User: The target is a phage tail protein from Snodgrassella.

Target sequence: MDIFNRDWIPDRDMGVEDSSDAVKVIQFGGGVVQLIPLRAGSPLKVYSLAFTRKPATIKAIEDFLNQHTGKRFLWEPPLENRQIIVIHSDKSIKKTGFEDVLSVKFTEVAI

Starting binder: SRDEQDIRVFIHRSQDMIDYLEENGADEEALRKYKRIKRELQKLKAPYTPEQSEQVARLIREFEELQ

A model of the two together, with the target as the first chain:
């Protein structure tokens, strides 16, 4: 499993959200409701990222992501001191002069 | 911390600019400024004081003004 380059550090204003499929609602007769987590332990995370770097670096990130479309890869989220398995979606690139901005969503997946 | 992420990001972005300017026969004043920004960021170590956090903010602003 390939590793997203540790030198490709996202801009500081990352979005971090829990996965929307964290619980299942079970309803019993008599109006009793039980909530069951769909996953034991901490919920999986969704990261909204931006990378502001020189065009050559953005091209390298883009090439890696294109090679991993529909594939799992390893990533170290900043400041979390852990390596997780992710897939990517919603990639876009904006050209802004000396530097480009690559926006992308990383969704954590279970082993 | 957010300061640690900013420091790491701007060390890399400063190095990118240094490499670009050295390869392209660059403005020596701009090159000196990017090298100084990189060096000052490299000196900062966790845990960060409020004064060091202010310094990070100033170095980032200086970087952005060079762009």
């Amino acid at each position: 499993m390939d590793i997203f380059n540790r030198d490709w550090i996202p801009d500081r204003d990352m979005g971090v959200e829990d996965s929307s499929d964290a619980v299942k609602v079970i309803q019993f007769g008599g109006g009793v409701v039980q909530l069951i987590p769909l996953r034991a332990g901490s919920p999986l995370k969704v990261y909204s990222l931006a990378f502001t770097r020189k065009p050559a670096t953005i091209k390298a990130i883009e090439d890696f992501l294109n090679q991993h479309t529909g594939k799992r890869f390893l990533w170290e989220p900043p400041l979390e001191n852990r390596q997780i398995i992710v897939i990517h979606s919603d990639k876009s690139i904006k050209k802004t002069g000396f530097e480009d901005v690559l926006s992308v969503k990383f969704t954590e997946v279970a082993i | 911390s957010r300061d640690e992420q900013d420091i790491r990001v701007f060390i890399h972005r400063s190095q990118d600019m240094i490499d670009y300017l050295e390869e392209n026969g660059a403005d020596e004043e701009a090159l000196r400024k990017y090298k100084r920004i990189k060096r000052e960021l490299q000196k900062l170590k966790a845990p960060y004081t409020p004064e060091q956090s202010e310094q990070v903010a100033r170095l980032i602003r200086e970087f952005e003004e060079l762009q």

Model: All structures and binding effects here are computed rather than measured.

User: What happens on mutating the binder's glutamate 4 to valine and aspartate 16 to leucine?

Model: This step is expected to reduce affinity greatly. In the binder's first helix, Glu4 rests against target Leu79, while Asp16 forms a salt bridge with target Arg53. Leucine cannot pair with that charge, a possible cause, but the variant has no reliable modelled placement.

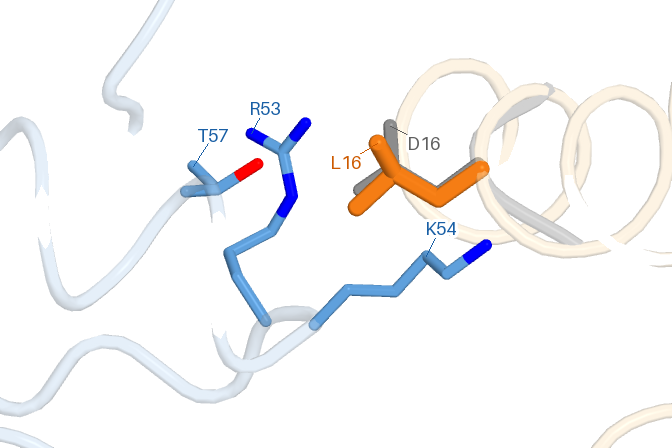
Aspartate 16 to leucine, overlaid on the reference pose, with the old side chain gray, the new orange, and target Arg53, Lys54 and Thr57 blue. In every panel, a dashed line is a polar contact in that particular model; the discussion ignores those that don't recur across predictions.

User: And methionine 17 to leucine with tyrosine 20 to alanine?

Model: The predicted effect is strongly negative. Neither original residue, both in the first helix, touches the target steadily, and the variant's position is uncertain, so contacts leave this unexplained.

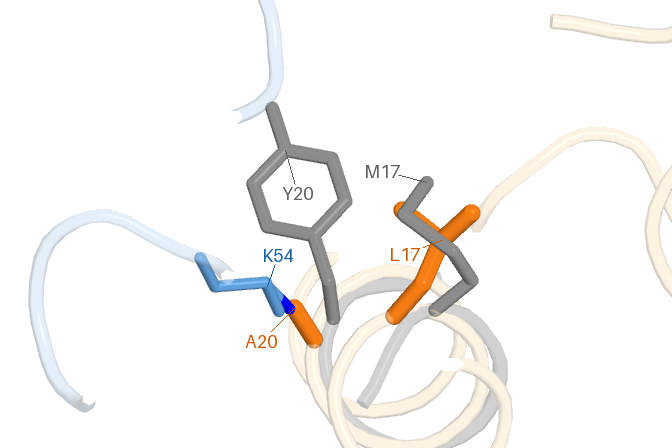
Methionine 17 to leucine and tyrosine 20 to alanine, overlaid on the reference pose near target Lys54.

User: What about histidine 12 to phenylalanine and glutamine 55 to arginine?

Model: The pair is predicted to be tolerated, without gain, so the starting design remains the reference. Phe12 keeps histidine's contacts with target Asp7 and Arg53 and adds Ile9. Binder position 55, in the third helix, makes no lasting contact either way.

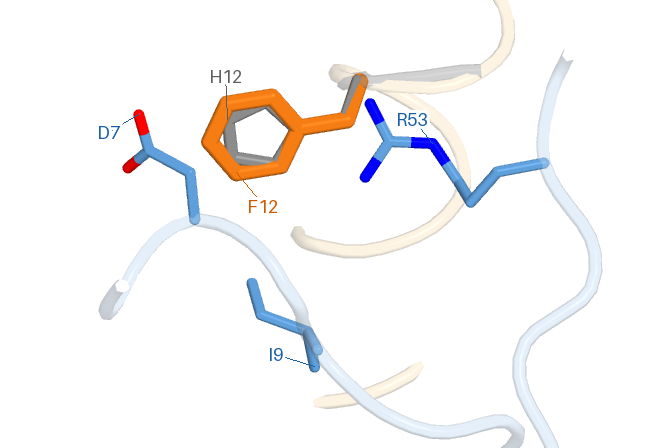
Histidine 12 to phenylalanine, beside target Asp7, Ile9 and Arg53.

User: Arginine 13 to glutamine, with glutamine 67 to arginine?

Model: This comes out about level in the prediction and is not kept. Binder position 13 loses its salt bridge to target Glu99 but hydrogen-bonds to target Asp11. At the binder's tail, Arg67 now pairs with that glutamate, perhaps compensating.

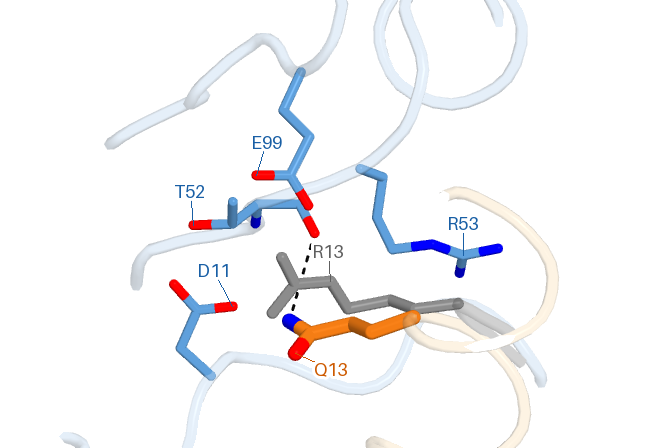
Arginine 13 to glutamine, among target Asp11, Thr52, Arg53 and Glu99.

User: How do arginine 2 to glutamine and glutamine 5 to tryptophan fare?

Model: They are expected to enhance affinity greatly, and this design becomes the reference. Early in the first helix, Trp5 keeps a hydrogen bond to the backbone of target Pro10, loses the one to Asp11, and extends its packing to Met14 and Leu79. Gln2 gives up a salt bridge with target Asp13 but replaces repulsion from target Arg12 with a hydrogen bond. Both the nonpolar coverage and the charge relief plausibly help.

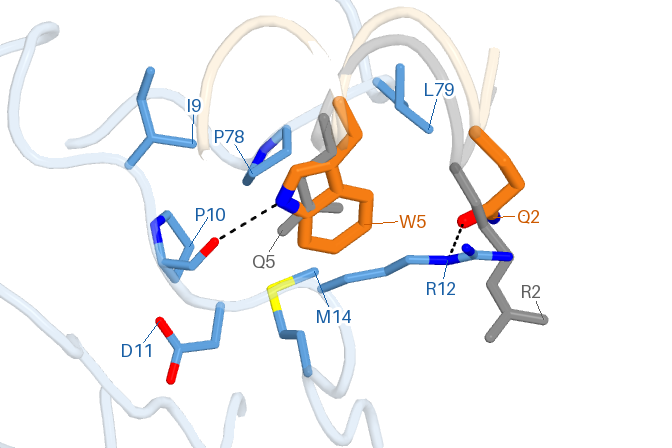
Arginine 2 to glutamine and glutamine 5 to tryptophan, with target Pro10, Arg12, Met14, Pro78 and Leu79.

User: What of aspartate 16 to glutamate and glutamine 67 to glutamate?

Model: The variant is far less likely to bind, by the model. Glu16 preserves the salt bridge to target Arg53, but Glu67 puts negative charge beside target Glu99, where glutamine makes a hydrogen bond. That repulsion may contribute, as may binder Asp19 losing its pairing with target Lys54.

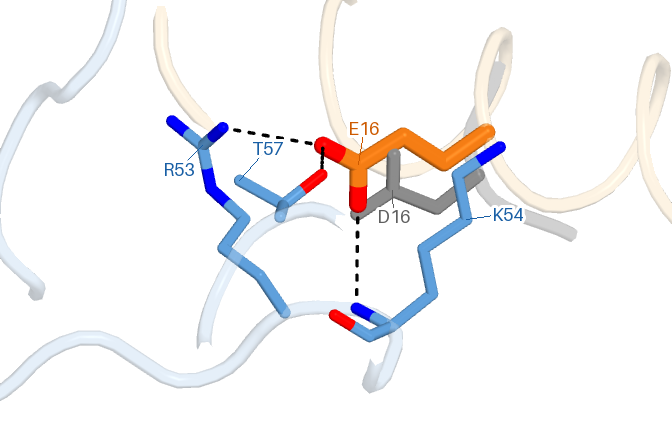
Aspartate 16 to glutamate, near target Arg53, Lys54 and Thr57.

User: Aspartate 16 to tryptophan, plus tyrosine 20 to valine?

Model: This comes out behind in the prediction. Val20 still touches target Phe98, and Trp16 lies against target Lys54 and Pro55, but the salt bridge to Arg53 is gone. The new packing may not repay that loss.

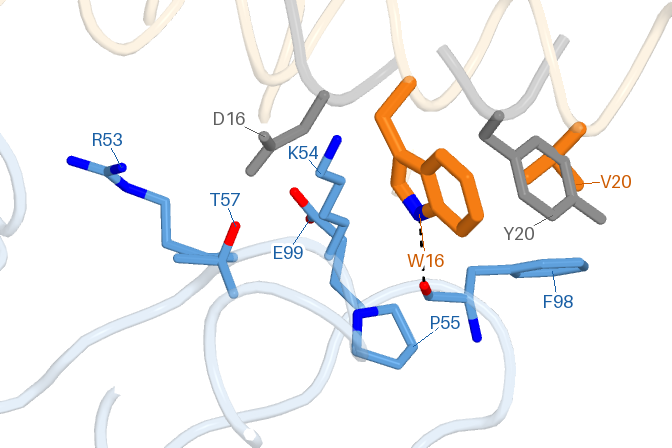
Aspartate 16 to tryptophan and tyrosine 20 to valine, with target Arg53, Lys54, Pro55 and Phe98.

User: And aspartate 16 to arginine with aspartate 19 to asparagine?

Model: These mutations are predicted to be severely damaging. The two aspartates pair with target Arg53 and Lys54. No dependable complex emerges, but removing both acids and adding a positive charge probably suits this basic patch poorly.

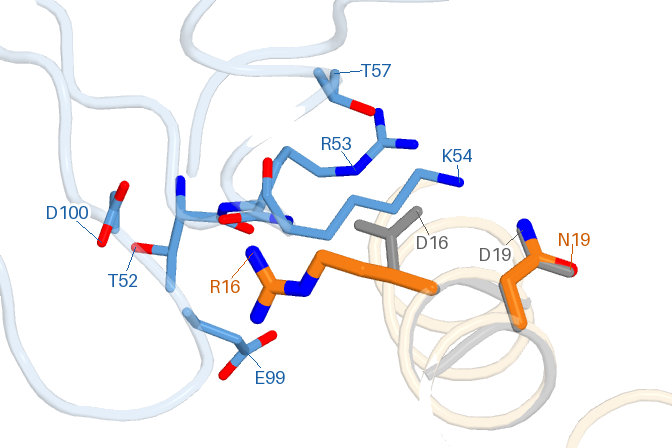
Aspartate 16 to arginine and aspartate 19 to asparagine, overlaid on the reference pose near target Arg53 and Lys54.

User: How about aspartate 16 to methionine and phenylalanine 63 to tyrosine?

Model: Affinity is expected to fall sharply. Methionine cannot replace the salt bridge to target Arg53, while Phe63, in the binder's third helix, only grazes target Glu99. The lost charge is a suspect, though the variant cannot be placed reliably.

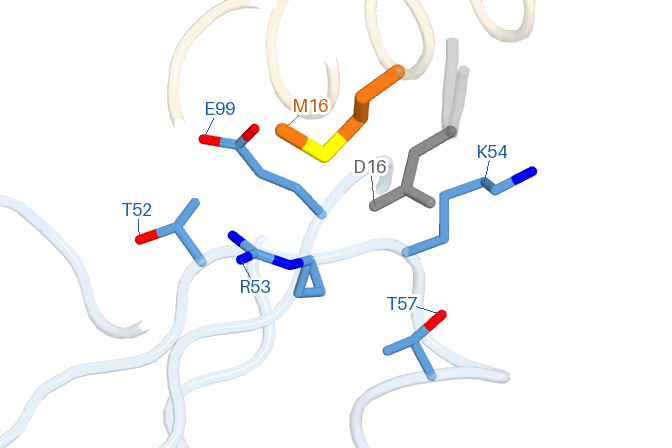
Aspartate 16 to methionine, near target Arg53, Lys54 and Glu99.

User: Arginine 13 to lysine, with methionine 17 to glutamine?

Model: The predicted effect is strongly negative. Lys13 retains the salt bridge to target Glu99, but polar Gln17 only brushes target Phe98, which methionine leans against. Binder Tyr20 also leaves that ring, so poorer nonpolar packing may matter.

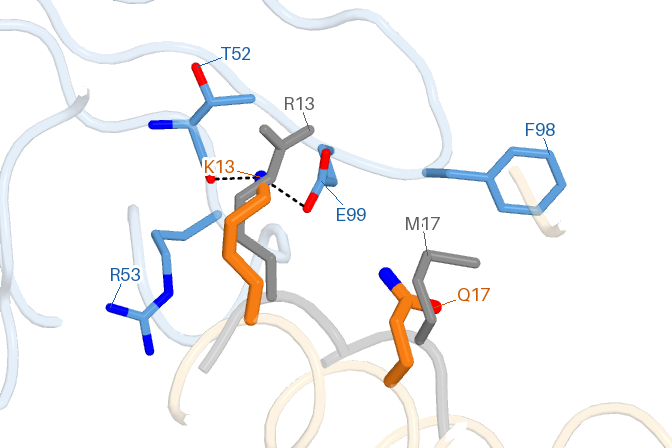
Arginine 13 to lysine and methionine 17 to glutamine, with target Thr52, Phe98 and Glu99.

User: What follows from arginine 13 to glutamate and glutamine 67 to asparagine?

Model: Binding becomes much less likely, by the model. Both original residues bond with target Glu99, which Glu13 would presumably repel, although there is no trustworthy structure to check.

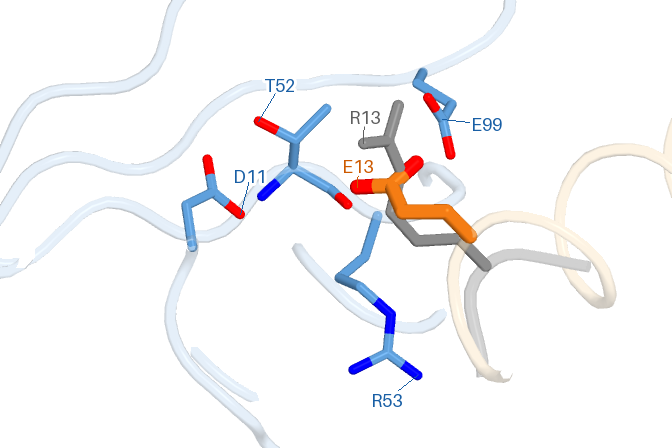
Arginine 13 to glutamate, among target Asp11, Thr52, Arg53 and Glu99.

User: And tryptophan 5 to tyrosine with histidine 12 to tyrosine?

Model: This step falls far behind in the prediction. Tyr12 adds a hydrogen bond to target Asp7, but Tyr5 no longer reaches target Met14. The smaller ring may fill that site less well, though neither mutation is tested alone.

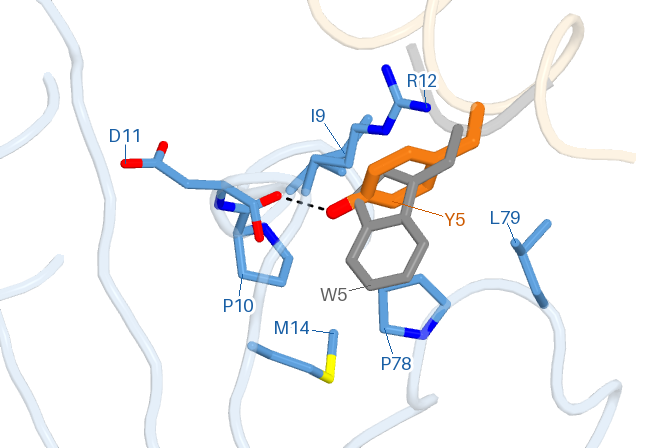
Tryptophan 5 to tyrosine, with target Pro10, Met14, Pro78 and Leu79.

User: Aspartate 6 to serine, together with arginine 13 to lysine?

Model: The combination is predicted to be very damaging. Ser6 offers target Arg12 a hydrogen bond in place of a salt bridge, while Lys13 still pairs with target Glu99. Both steps containing Lys13 lose binder His12's packing against target Arg53, so lysine may share the blame.

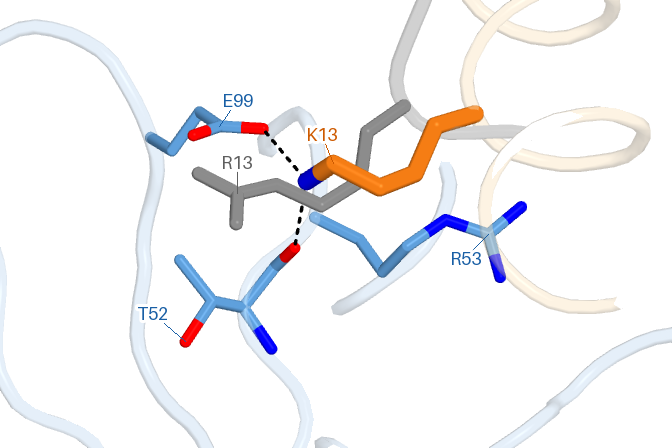
Arginine 13 to lysine, beside target Thr52, Arg53 and Glu99.

User: What about serine 1 to alanine and glutamate 4 to arginine?

Model: They are expected to reduce affinity. The binder's first residue skims target Leu79 either way, and position 4 shifts its faint contact from there to target Asn81. Such marginal contacts do not explain the decline.

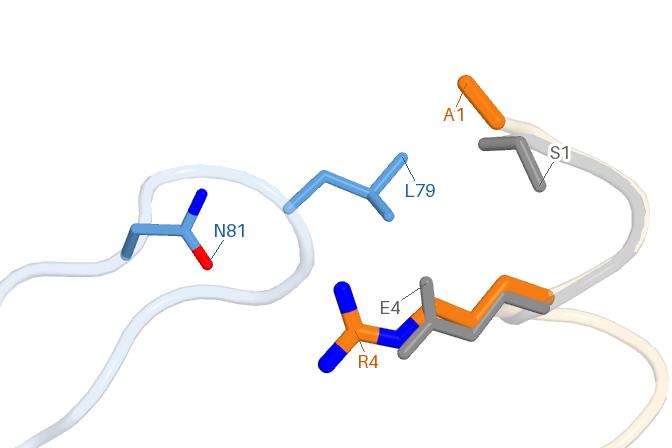
Serine 1 to alanine and glutamate 4 to arginine, near target Leu79 and Asn81.

User: Glutamate 4 to glutamine, with valine 9 to tyrosine?

Model: This is predicted to be advantageous and becomes the reference. In the first helix, Val9 hardly reaches target Ile9 and Pro10, whereas Tyr9 lies against both and hydrogen-bonds to target Asp11. Gln4 has no stable contact, so the larger ring is a plausible explanation, though removing Glu4's charge could also count.

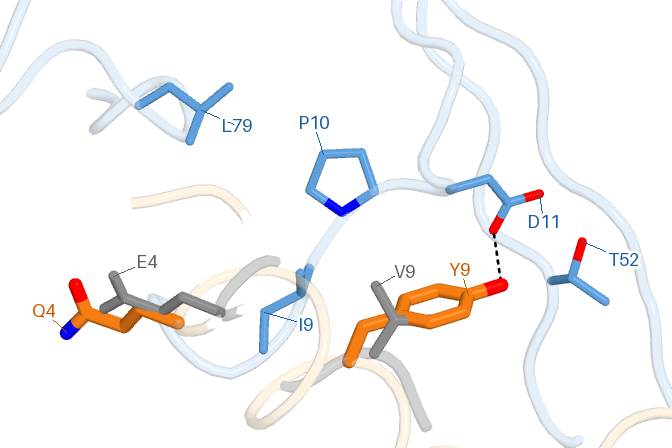
Glutamate 4 to glutamine and valine 9 to tyrosine, with target Ile9, Pro10, Asp11 and Leu79.

User: And histidine 12 to proline with isoleucine 37 to methionine?

Model: The predicted effect is negative. Pro12 keeps contact with target Arg53 but loses Asp7, and proline may distort the binder's first helix. Position 37, in its second helix, stays out of steady contact.

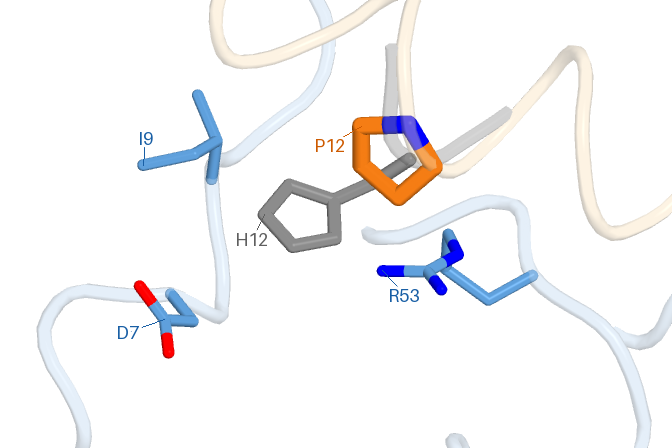
Histidine 12 to proline, beside target Asp7, Ile9 and Arg53.

User: Which design is best overall, and what does this target want?

Model: The best carries Gln2, Gln4, Trp5 and Tyr9, and comes out far ahead of the start in the prediction, with a confidently modelled interface.

Final binder: SQDQWDIRYFIHRSQDMIDYLEENGADEEALRKYKRIKRELQKLKAPYTPEQSEQVARLIREFEELQ

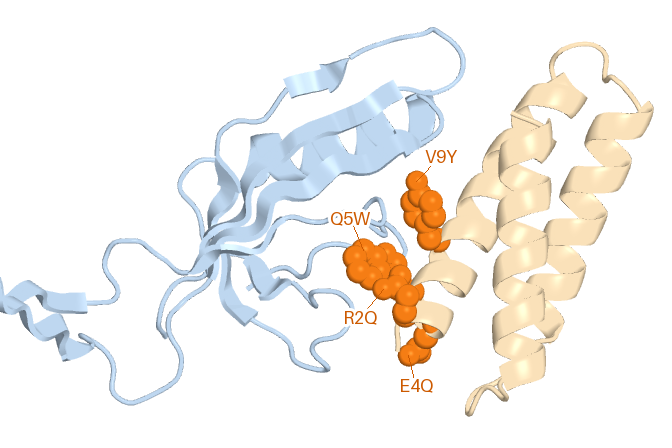
The final complex, with the target pale blue, the binder pale orange and the mutated side chains as orange spheres.

The predictions favor an interface carried by the binder's first helix, with large aromatics that also form hydrogen bonds. Trp5 covers target Met14, Pro78 and Leu79, and Tyr9 covers target Ile9 through Asp11. Each arrives alongside a glutamine, at position 2 or 4, so individual credit is uncertain.

They also favor matched charges: binder Asp6 with target Arg12, binder Arg13 with target Glu99, and binder Asp16 and Asp19 with target Arg53 and Lys54. Histidine or phenylalanine appears to suit binder position 12, while Tyr20 supplies packing against target Phe98.

Judging from paired mutations, the changes to avoid in the binder are removing those aspartates, adding acids near target Glu99, shrinking Trp5 and putting proline in the helix. Even conservative swaps, such as lysine at position 13, deserve caution, since keeping a salt bridge does not guarantee keeping predicted affinity.